Heavy- and light-chain mutations in an Fv against a Megasphaera helix-turn-helix regulator

Target, a helix-turn-helix transcriptional regulator from Megasphaera: MTYSISQARKLRDKRQKDMADYLHIHVQTYRKIEKNPELATIKQAKMISEYLNMPYDNINFNFFNL
Starting Fv, HC then LC: VH: QVQLQESGPGLVKPSETLSLTCTVSGGSISSSFVAWGWIRQPPGKGLEWIGSILHSGSTYYNPSLKSRVTISVDTSKNQFSLKMNSMTAADTAVYYCARVDFLNDDVPISQISPTFSYWGQGTLVTVSS VL: QSALTQPPSVSGAPGQRVAISCTGSSAIFGASNGIHWYQQLPRTAPKLLIYGNSKRPSGVPDRFSGSQSGTSASLVITGLQPEDEADYFCQSVDRSIRTLVFGTGTKVTVL

Computed backbone of the complex, before any changes:
Amino acid sequence: MTYSISQARKLRDKRQKDMADYLHIHVQTYRKIEKNPELATIKQAKMISEYLNMPYDNINFNFFNL
Amino acid sequence: QVQLQESGPGLVKPSETLSLTCTVSGGSISSSFVAWGWIRQPPGKGLEWIGSILHSGSTYYNPSLKSRVTISVDTSKNQFSLKMNSMTAADTAVYYCARVDFLNDDVPISQISPTFSYWGQGTLVTVSS
Amino acid sequence: QSALTQPPSVSGAPGQRVAISCTGSSAIFGASNGIHWYQQLPRTAPKLLIYGNSKRPSGVPDRFSGSQSGTSASLVITGLQPEDEADYFCQSVDRSIRTLVFGTGTKVTVL
């Protein structure tokens, strides 16, 4: 079962600003990533998985984007 | 160091199904941020990507082969497998399994190009009547 | 039928420089996908040689270098050695047909 980034964030009771602060990016940049996950870098996807304590494969990053 | 080894029959009759297994050692098939792929090479010719799988079971196939290919993973055995039905002489090739890596992790996912960083030694599959 | 085209063969004497081109469509190159290169020694599996156009994995000698410009990528081998006699393949993604693609391959012969 996979969650959107938004669903995963809400499941852990995090605000968008909390995510942006952990990633060291502006909250507007984080909102763009949440809306279009393939704008994230692999490094950012790893940090999101780490911060939310959720396996990468359970979050829909559109990882193998063909 | 991660190692991959193909196993399966070297001879397949026309119209039958190829079944190959890749055993992963020196690392976990459940590793994050990698995929597991199959590539083939007809003798004396080039390389063709068949498909890839994440340990979660999500699959990605070469569109030209998709209708007859199934890739699966067994995380408990640290293995992934290839089934290809309706084999013909044109499918005679060396079949490789490989680990797929995403080595440029500073670019957006939308711009990433996967690499095949670790390869098995390959197994020749001959389709012959 | 490959969307990445390479010369079938190149040759050089020991110590010389050879270059291998890899050309393709804007669907492959215009997406900033990164071009990767593999060396395949006789009767062996391919080995990752260059990734992301120009980056060398650990253990690859610096006489192998890569570059990309426009719709073309290049692998250069300087100081050609007998053990460099192999097939070389470029590789990337073709997002227009949603597949991973290998180049047609180039045989390097050391004279």

Proteins of this family typically bind DNA. The sequence shown may be a single domain of the full protein. Residues were numbered sequentially along each chain. All structures and outcomes below came from a structure prediction model's reading of the interface; nothing was measured at the bench.

The modelled site joined two surfaces of the target. One was helical, with E38, L39, I42, K43, A45 and K46, plus Y56 and D57 further along, and the short loop A40-T41 interrupting it. The other was the C-terminal tail, where F61, F63, F64 and L66 offered a greasy surface beside N65. In the starting design HC did most of the work. CDR-H3 ran along E38 to K43 through backbone hydrogen bonds and the side chains of F102, D105 and I109. HC F33 sat among A45, K46, Y56 and F63, and CDR-H2 covered D57 and the tail. LC contributed R95 and R98 near N65 and L66. Each round altered the parent sequence, meaning the best design up to that point.

1. Round 1 combined HC F33L, P108Y and I109M. In the parent, F33 (CDR-H1) contacted the target's A45, K46, Y56 and F63. In CDR-H3, P108 touched L39, while I109 lay against E38, I42, F63 and N65 and paired through its backbone with E38 and A40. The interaction between the target and the F33L/P108Y/I109M variant was predicted to suffer severely, and the parent was retained. The model gave no dependable placement for the new side chains, so their contacts cannot explain the drop.

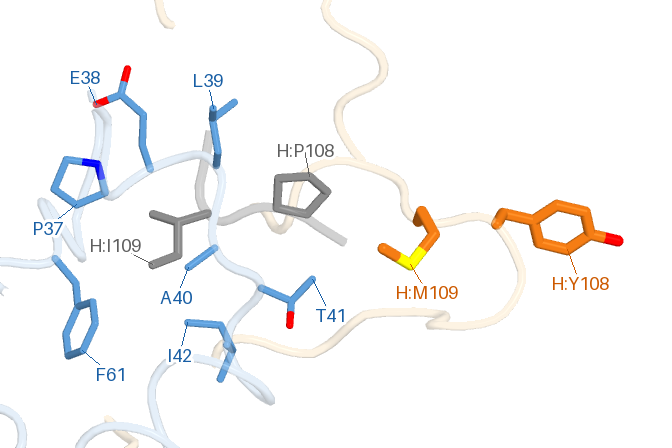
HC I109M and P108Y, laid onto the earlier design's pose, with old side chains gray, new ones orange and the target's P37, E38, L39, A40, T41, I42 and F61 blue. The close-ups each come from a single predicted structure, whose polar contacts are dashed; only those that persist from model to model count as bonds in the text.

2. Round 2 paired HC D106A with V107T, both at the tip of CDR-H3. D106 only grazed the target's T41 and K43, and V107 made similarly light contact with A40, T41 and I42. Versus the running best, D106A/V107T was predicted to bind about equally well, and the parent was unchanged. Both new residues stayed at the margin, while neighbouring HC D105 gained contact with K43. Side chains that touched so little probably had little to lose.

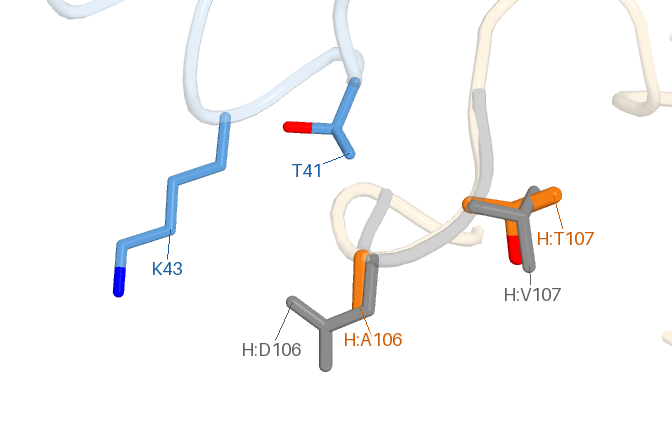
HC V107T and D106A near the target's T41 and K43.

3. Round 3 joined HC S56D, F102W and D105A. S56 (CDR-H2) touched the target's D57. F102 lay against I42, F63 and F64, and D105 formed a salt bridge with K46, contacted I42 and paired through its backbone with I42 and K43. The triple variant's affinity for the target was estimated to be lower than that of the running best, so it was not carried forward. W102 kept F63 and F64 and gained a side-chain hydrogen bond to the backbone of F63, but A105 retained only the backbone pairing with K43, and D56 held no steady contact. A likely contributor was charge, since D56 placed an acid near the acidic D57.

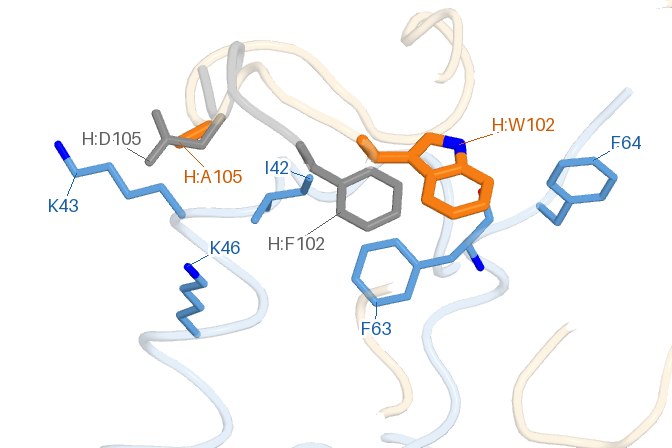
HC D105A and F102W near the target's I42, K43, K46, F63 and F64.

4. Round 4 combined HC D105Y with LC R95N. D105 held the target contacts described in round 3, including the salt bridge with K46, and the R95 side chain (CDR-L3) hydrogen-bonded to the backbone of N65. Where D105Y/R95N was made, this binder's affinity was predicted to be essentially preserved, and the parent stayed in place. Y105 kept both backbone pairings and lay against I42 and K43, whereas N95 merely brushed N65. The tyrosine ring's broader contact may have offset the lost charge pairing.

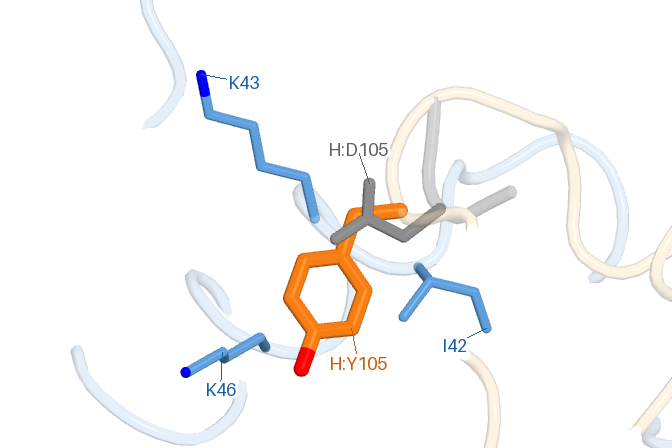
HC D105Y near the target's I42, K43 and K46.

5. Round 5 made HC I109L and LC L100A. I109 had the broad contacts given in round 1, and L100 (CDR-L3) sat lightly near the target's F64 and L66. According to the prediction, the I109L/L100A variant bound the target worse than the running best, and the parent was kept. L109 preserved the backbone pairing and contact with E38 and I42, but exchanged F63 and N65 for F61; A100 touched nothing steadily. Leucine's different branching may have fitted the pocket less well, though L100A could also have contributed.

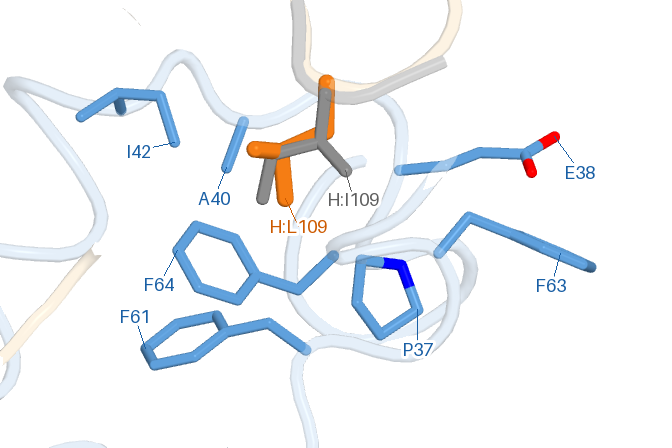
HC I109L near the target's P37, E38, A40, I42, F61, F63 and F64.

6. Round 6 changed three CDR-H3 residues, HC F102Y, D105N and I109N. These positions spanned the target from E38 to K46 and reached the tail at F63, F64 and N65. The interaction between the target and the F102Y/D105N/I109N variant was predicted to suffer heavily, and the parent was not replaced. No reliable pose emerged for the new residues. Polar asparagine in place of greasy I109 is a plausible cause, but the round did not separate the three changes.

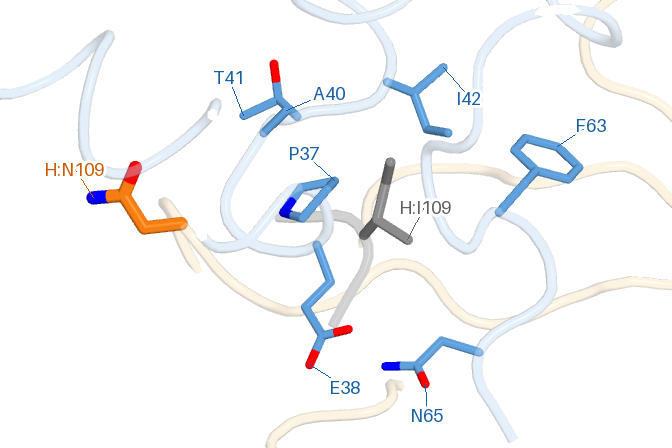
HC I109N, laid onto the earlier design's pose, near the target's P37, E38, A40, T41, I42, F63 and N65.

7. Round 7 brought together HC S56F, F102P and S110T. S56 touched the target's D57, and F102 contacted I42, F63 and F64. S110 (CDR-H3) paired with E38 backbone to backbone, and its side chain also hydrogen-bonded to the E38 backbone. Versus the running best, S56F/F102P/S110T was predicted to bind worse, and the parent remained. The new residues could not be placed with confidence. Proline's rigid, smaller ring may have been a poor substitute for phenylalanine at 102.

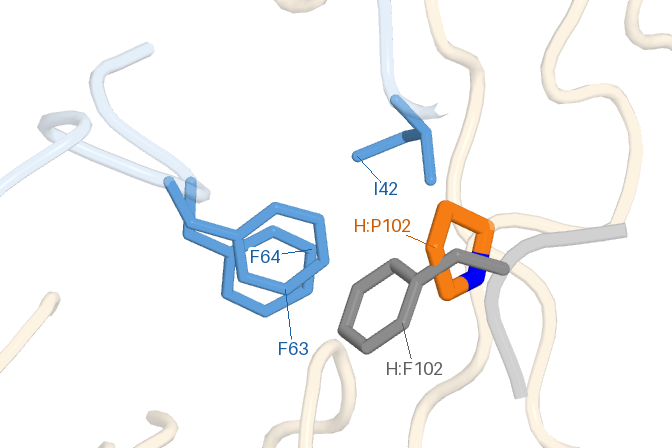
HC F102P near the target's I42, F63 and F64.

8. Round 8 paired HC Y60T with S110G. Y60 (CDR-H2) lay against the target's F64, and S110 held the E38 contacts given in round 7. The Y60T/S110G variant's affinity for the target was estimated to be higher than that of the running best, and it became the new parent sequence. T60 contacted both F64 and L66, G110 retained the backbone pairing with E38, and LC L100 gained L66, while LC R95 lost its hydrogen bond to N65. The smaller residues may have allowed a closer fit against the tail, but their separate effects are unknown.

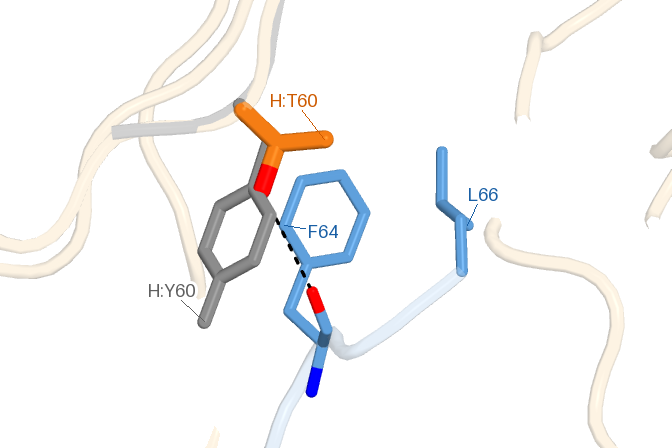
HC Y60T near the target's F64 and L66, with the old binder laid onto the new pose.

9. Round 9 tested HC S30R, F102W and D105N on the new parent. S30 (CDR-H1) barely reached the target's D57, F102 now contacted F63 and F64, and D105 touched I42 and paired through its backbone with K43. Where S30R/F102W/D105N was made, this binder's affinity was predicted to be roughly preserved, so the parent did not change. W102 added a side-chain hydrogen bond to the backbone of F63. N105 kept only its backbone pairing, and R30 still just grazed D57. Gains and losses elsewhere appeared to balance.

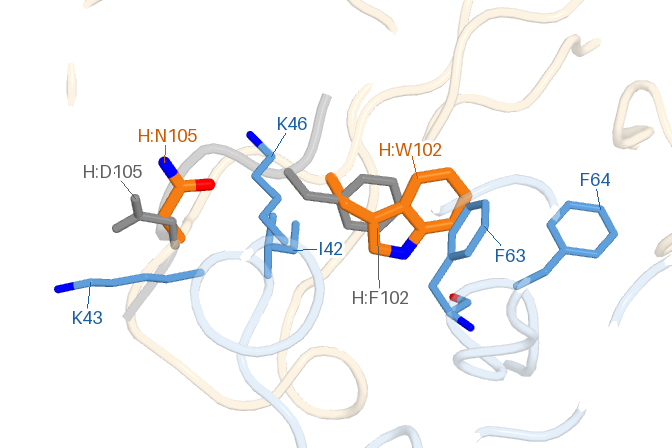
HC F102W and D105N near the target's I42, K43, K46, F63 and F64.

10. Round 10 combined HC D106Q and I109V. D106 skimmed the target's T41; I109 contacted E38, A40, I42 and F63 and paired through its backbone with E38 and A40. According to the prediction, the D106Q/I109V variant bound the target far worse than the running best, and it was dropped. V109 kept the backbone pairings, I42 and F63, but lost side-chain contact with E38 and A40. Valine's smaller size fits that loss, although the fall looked larger than the contacts alone would suggest.

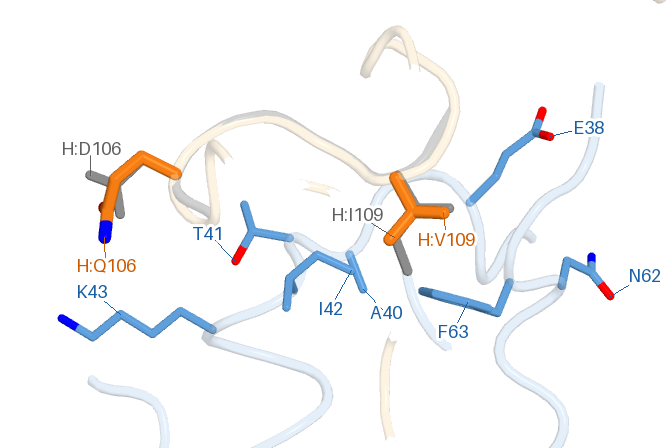
HC I109V and D106Q near the target's E38, A40, T41, I42, K43, N62 and F63.

11. Round 11 placed threonine at two CDR-H3 positions, HC I109T and I112T. I109 had the contacts given in round 10, and I112 lightly touched the target's I42. The interaction between the target and the I109T/I112T variant was predicted to suffer greatly, leaving the parent as it was. T109 kept its backbone pairings, I42 and F63, but T112 had no steady contact. HC A35, HC L54 and LC L100 also lost tail contacts. Threonine is more polar than isoleucine, which probably weakened the greasy packing.

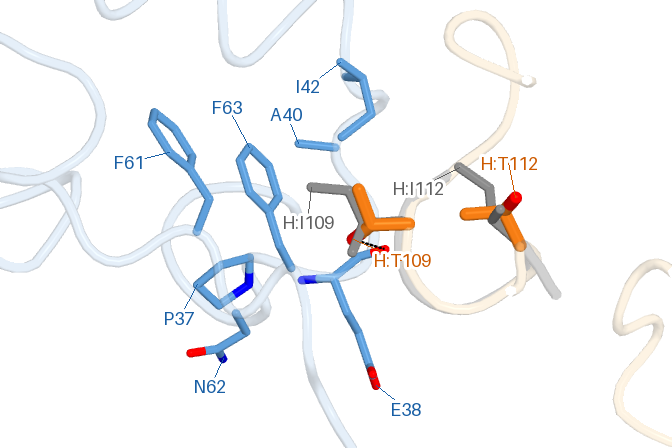
HC I109T and I112T near the target's P37, E38, A40, I42, F61, N62 and F63.

12. Round 12 joined HC L54F and P108A with LC R95L. L54 (CDR-H2) contacted the target's F63, P108 covered L39, and R95 lay loosely near N65 and L66. Versus the running best, L54F/P108A/R95L was predicted to bind worse, and the parent was retained. F54 reached F64 as well as F63, and A108 still touched L39, but L95 lost steady contact and HC A35 came away from F64. These contacts do not identify which mutation was responsible.

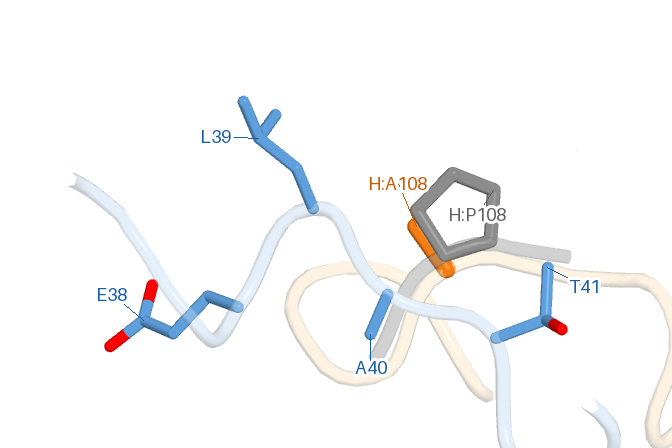
HC P108A near the target's E38, L39, A40 and T41.

13. Round 13 changed HC D105Y, D106N and I109L. D105 touched the target's I42 and paired with K43, D106 skimmed T41, and I109 had the contacts given in round 10. The triple variant's affinity for the target was estimated to be lower than that of the running best, so the parent stayed. Y105 contacted I42 and K46 and hydrogen-bonded to K46, while L109 added F61 but gave up A40. HC T60 lost F64. The contacts mostly looked rich, and they do not account for the decline.

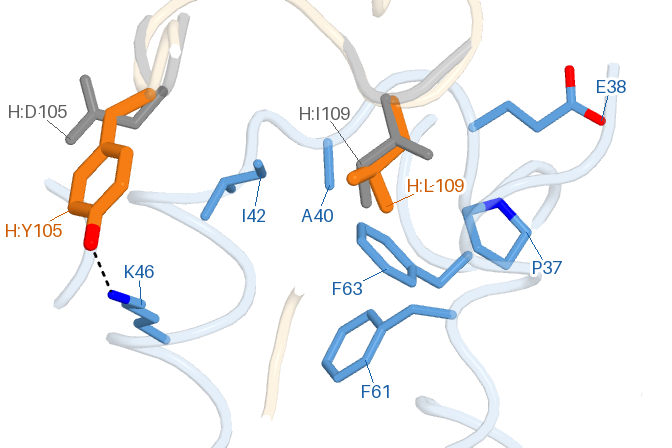
HC I109L and D105Y near the target's P37, E38, A40, I42, K46, F61 and F63.

14. Round 14 paired HC D105S with P114H. D105 held I42 and K43 of the target as in round 13, and P114, late in CDR-H3, lay against F64. Where D105S/P114H was made, this binder's affinity was predicted to slip sharply, and the pair was not adopted. S105 contacted I42 and shifted its backbone pairing from K43 to I42, while H114 moved from F64 to L66. HC S32, F33 and T60 lost contacts with Y56, A45 and L66 respectively. The weakened surroundings may explain the result better than either new side chain.

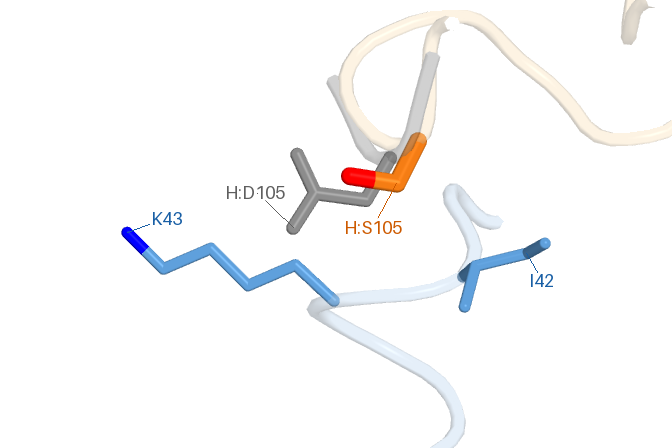
HC D105S near the target's I42 and K43.

15. Round 15 combined HC V34I, L54F and H55N. V34 (CDR-H1) lightly touched the target's F63, L54 contacted F63, and H55 (CDR-H2) both touched and hydrogen-bonded to D57. According to the prediction, the V34I/L54F/H55N variant bound the target worse than the running best, and the parent was kept. F54 covered F63 and F64, but N55 only grazed D57, I34 made no steady contact, and F33 lost F63. The bulkier phenylalanine may have disturbed its neighbours, though the three effects were not separated.

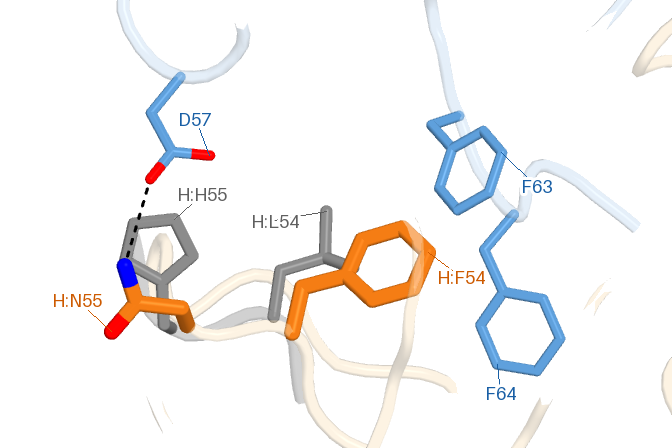
HC L54F and H55N near the target's D57, F63 and F64.

16. Round 16 made HC S58N and P114H. S58 (CDR-H2) had no steady target contact, and P114 lay against the target's F64. The interaction between the target and the S58N/P114H variant was predicted to suffer, and the parent was left in place. N58 barely reached F64, and H114 stayed on F64. The F33 backbone gained a hydrogen bond to Y56, but T60 lost L66 and F102 lost F64. Reduced greasy contact with the tail is a possible reason.

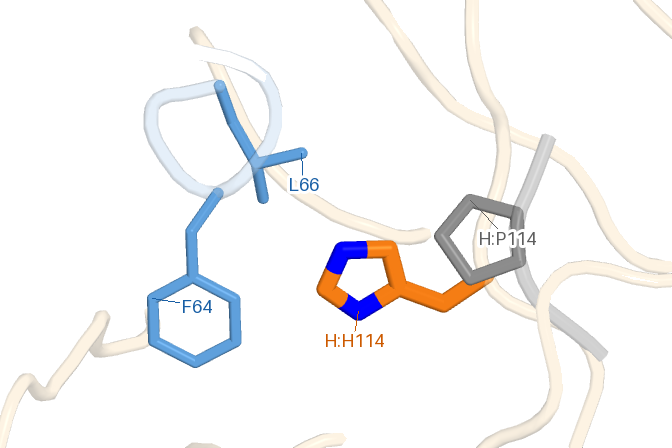
HC P114H near the target's F64 and L66, with the old binder laid onto the new pose.

17. Round 17 introduced HC F33Y, S52L and L54W. F33 contacted the target's I42, A45, K46, Y56 and F63, S52 (CDR-H2) touched F64, and L54 touched F63. Versus the running best, F33Y/S52L/L54W was predicted to bind far worse, and the parent was not changed. Y33 retained only K46 and Y56, L52 stayed on F64, and W54 reached both F63 and F64. Tyrosine's added hydroxyl may have suited the greasy part of the F33 site poorly.

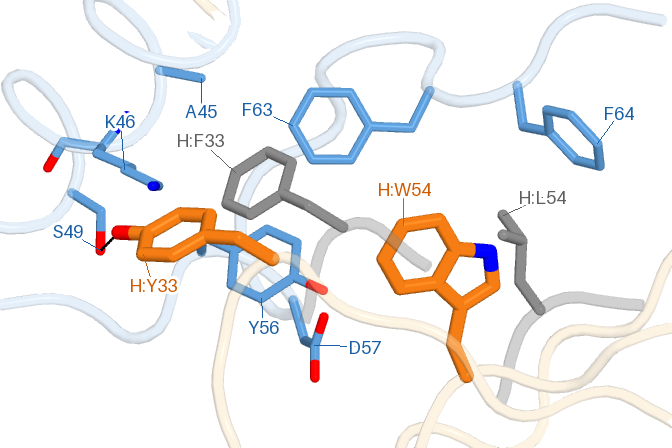
HC F33Y and L54W near the target's A45, K46, S49, Y56, D57, F63 and F64.

18. Round 18 combined HC F102L, D105S and P114H. F102 contacted the target's F63 and F64, D105 touched I42 and paired with K43, and P114 lay against F64. The triple variant's affinity for the target was estimated to be higher than that of the running best, and it became the parent sequence. L102 contacted I42 and F63, S105 kept both of D105's interactions, and H114 reached F64 and L66 with a side-chain hydrogen bond to the backbone of F63. H55 lost D57. Round 14 had the same D105S/P114H pair without F102L and fell far short, so F102L made the difference in that setting, perhaps because leucine is smaller yet still greasy.

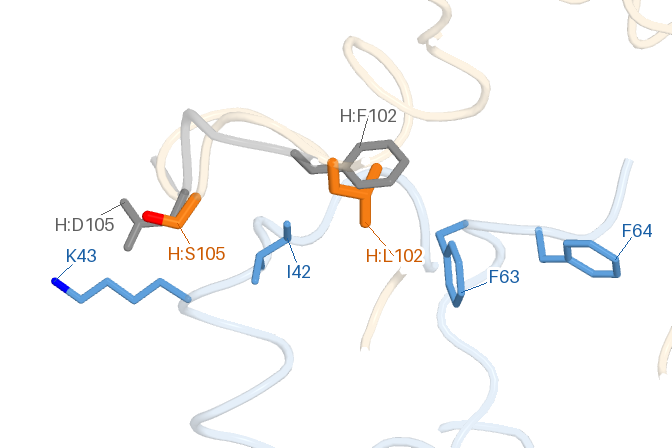
HC D105S and F102L near the target's I42, K43, F63 and F64.

The round 18 variant was the best design overall. It carried HC Y60T, F102L, D105S, S110G and P114H, with LC unchanged, and was predicted to bind far better than the starting Fv. Confidence in its modelled interface was moderate.

Final design, HC then LC: VH: QVQLQESGPGLVKPSETLSLTCTVSGGSISSSFVAWGWIRQPPGKGLEWIGSILHSGSTTYNPSLKSRVTISVDTSKNQFSLKMNSMTAADTAVYYCARVDLLNSDVPIGQISHTFSYWGQGTLVTVSS VL: QSALTQPPSVSGAPGQRVAISCTGSSAIFGASNGIHWYQQLPRTAPKLLIYGNSKRPSGVPDRFSGSQSGTSASLVITGLQPEDEADYFCQSVDRSIRTLVFGTGTKVTVL

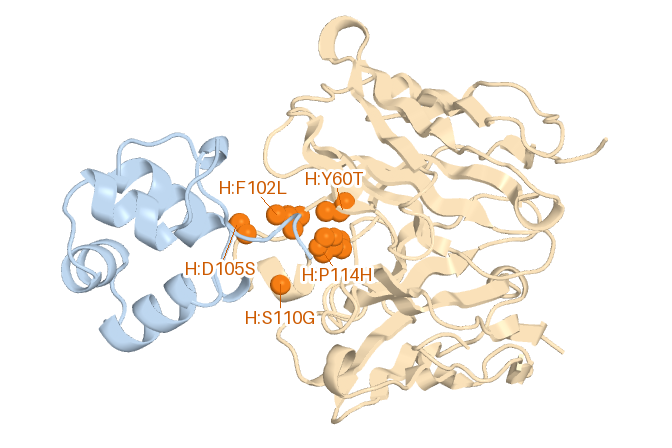
The whole final complex, with the target pale blue, the binder pale orange and the side chains that differ from the start as orange spheres.

Taken together, the predictions favored a binder that laid CDR-H3 along the target's E38-K43 segment and covered its F63-L66 tail with compact, mostly greasy side chains. HC I109 was the clearest position to preserve. Every variant carrying M, L, N, V or T there ranked lower, even when the backbone pairing with E38 and A40 survived, although other mutations were always present. HC F33 likewise favored its original phenylalanine, since the rounds with L or Y fell far short.

At HC 102, leucine was favored alongside S105 and H114. Tryptophan gave mixed results, and the combinations with tyrosine or proline did worse. HC 105 tolerated several side chains, so its acid and the salt bridge with K46 appeared dispensable, provided that the backbone pairing remained. Glycine at HC 110 kept the pairing with E38, and threonine at HC 60 suited the tail, though these two were tested only together. Histidine at HC 114 depended on its partners, failing in two combinations and succeeding with F102L.

The predictions gave no support for enlarging HC L54 to F or W, even though both reached more of the tail, or for adding an acid at HC 56 beside the target's D57. HC P108 was best left alone on present evidence, as both rounds that changed it lost ground. Added contacts alone were a poor guide: several variants gained them and still ranked lower.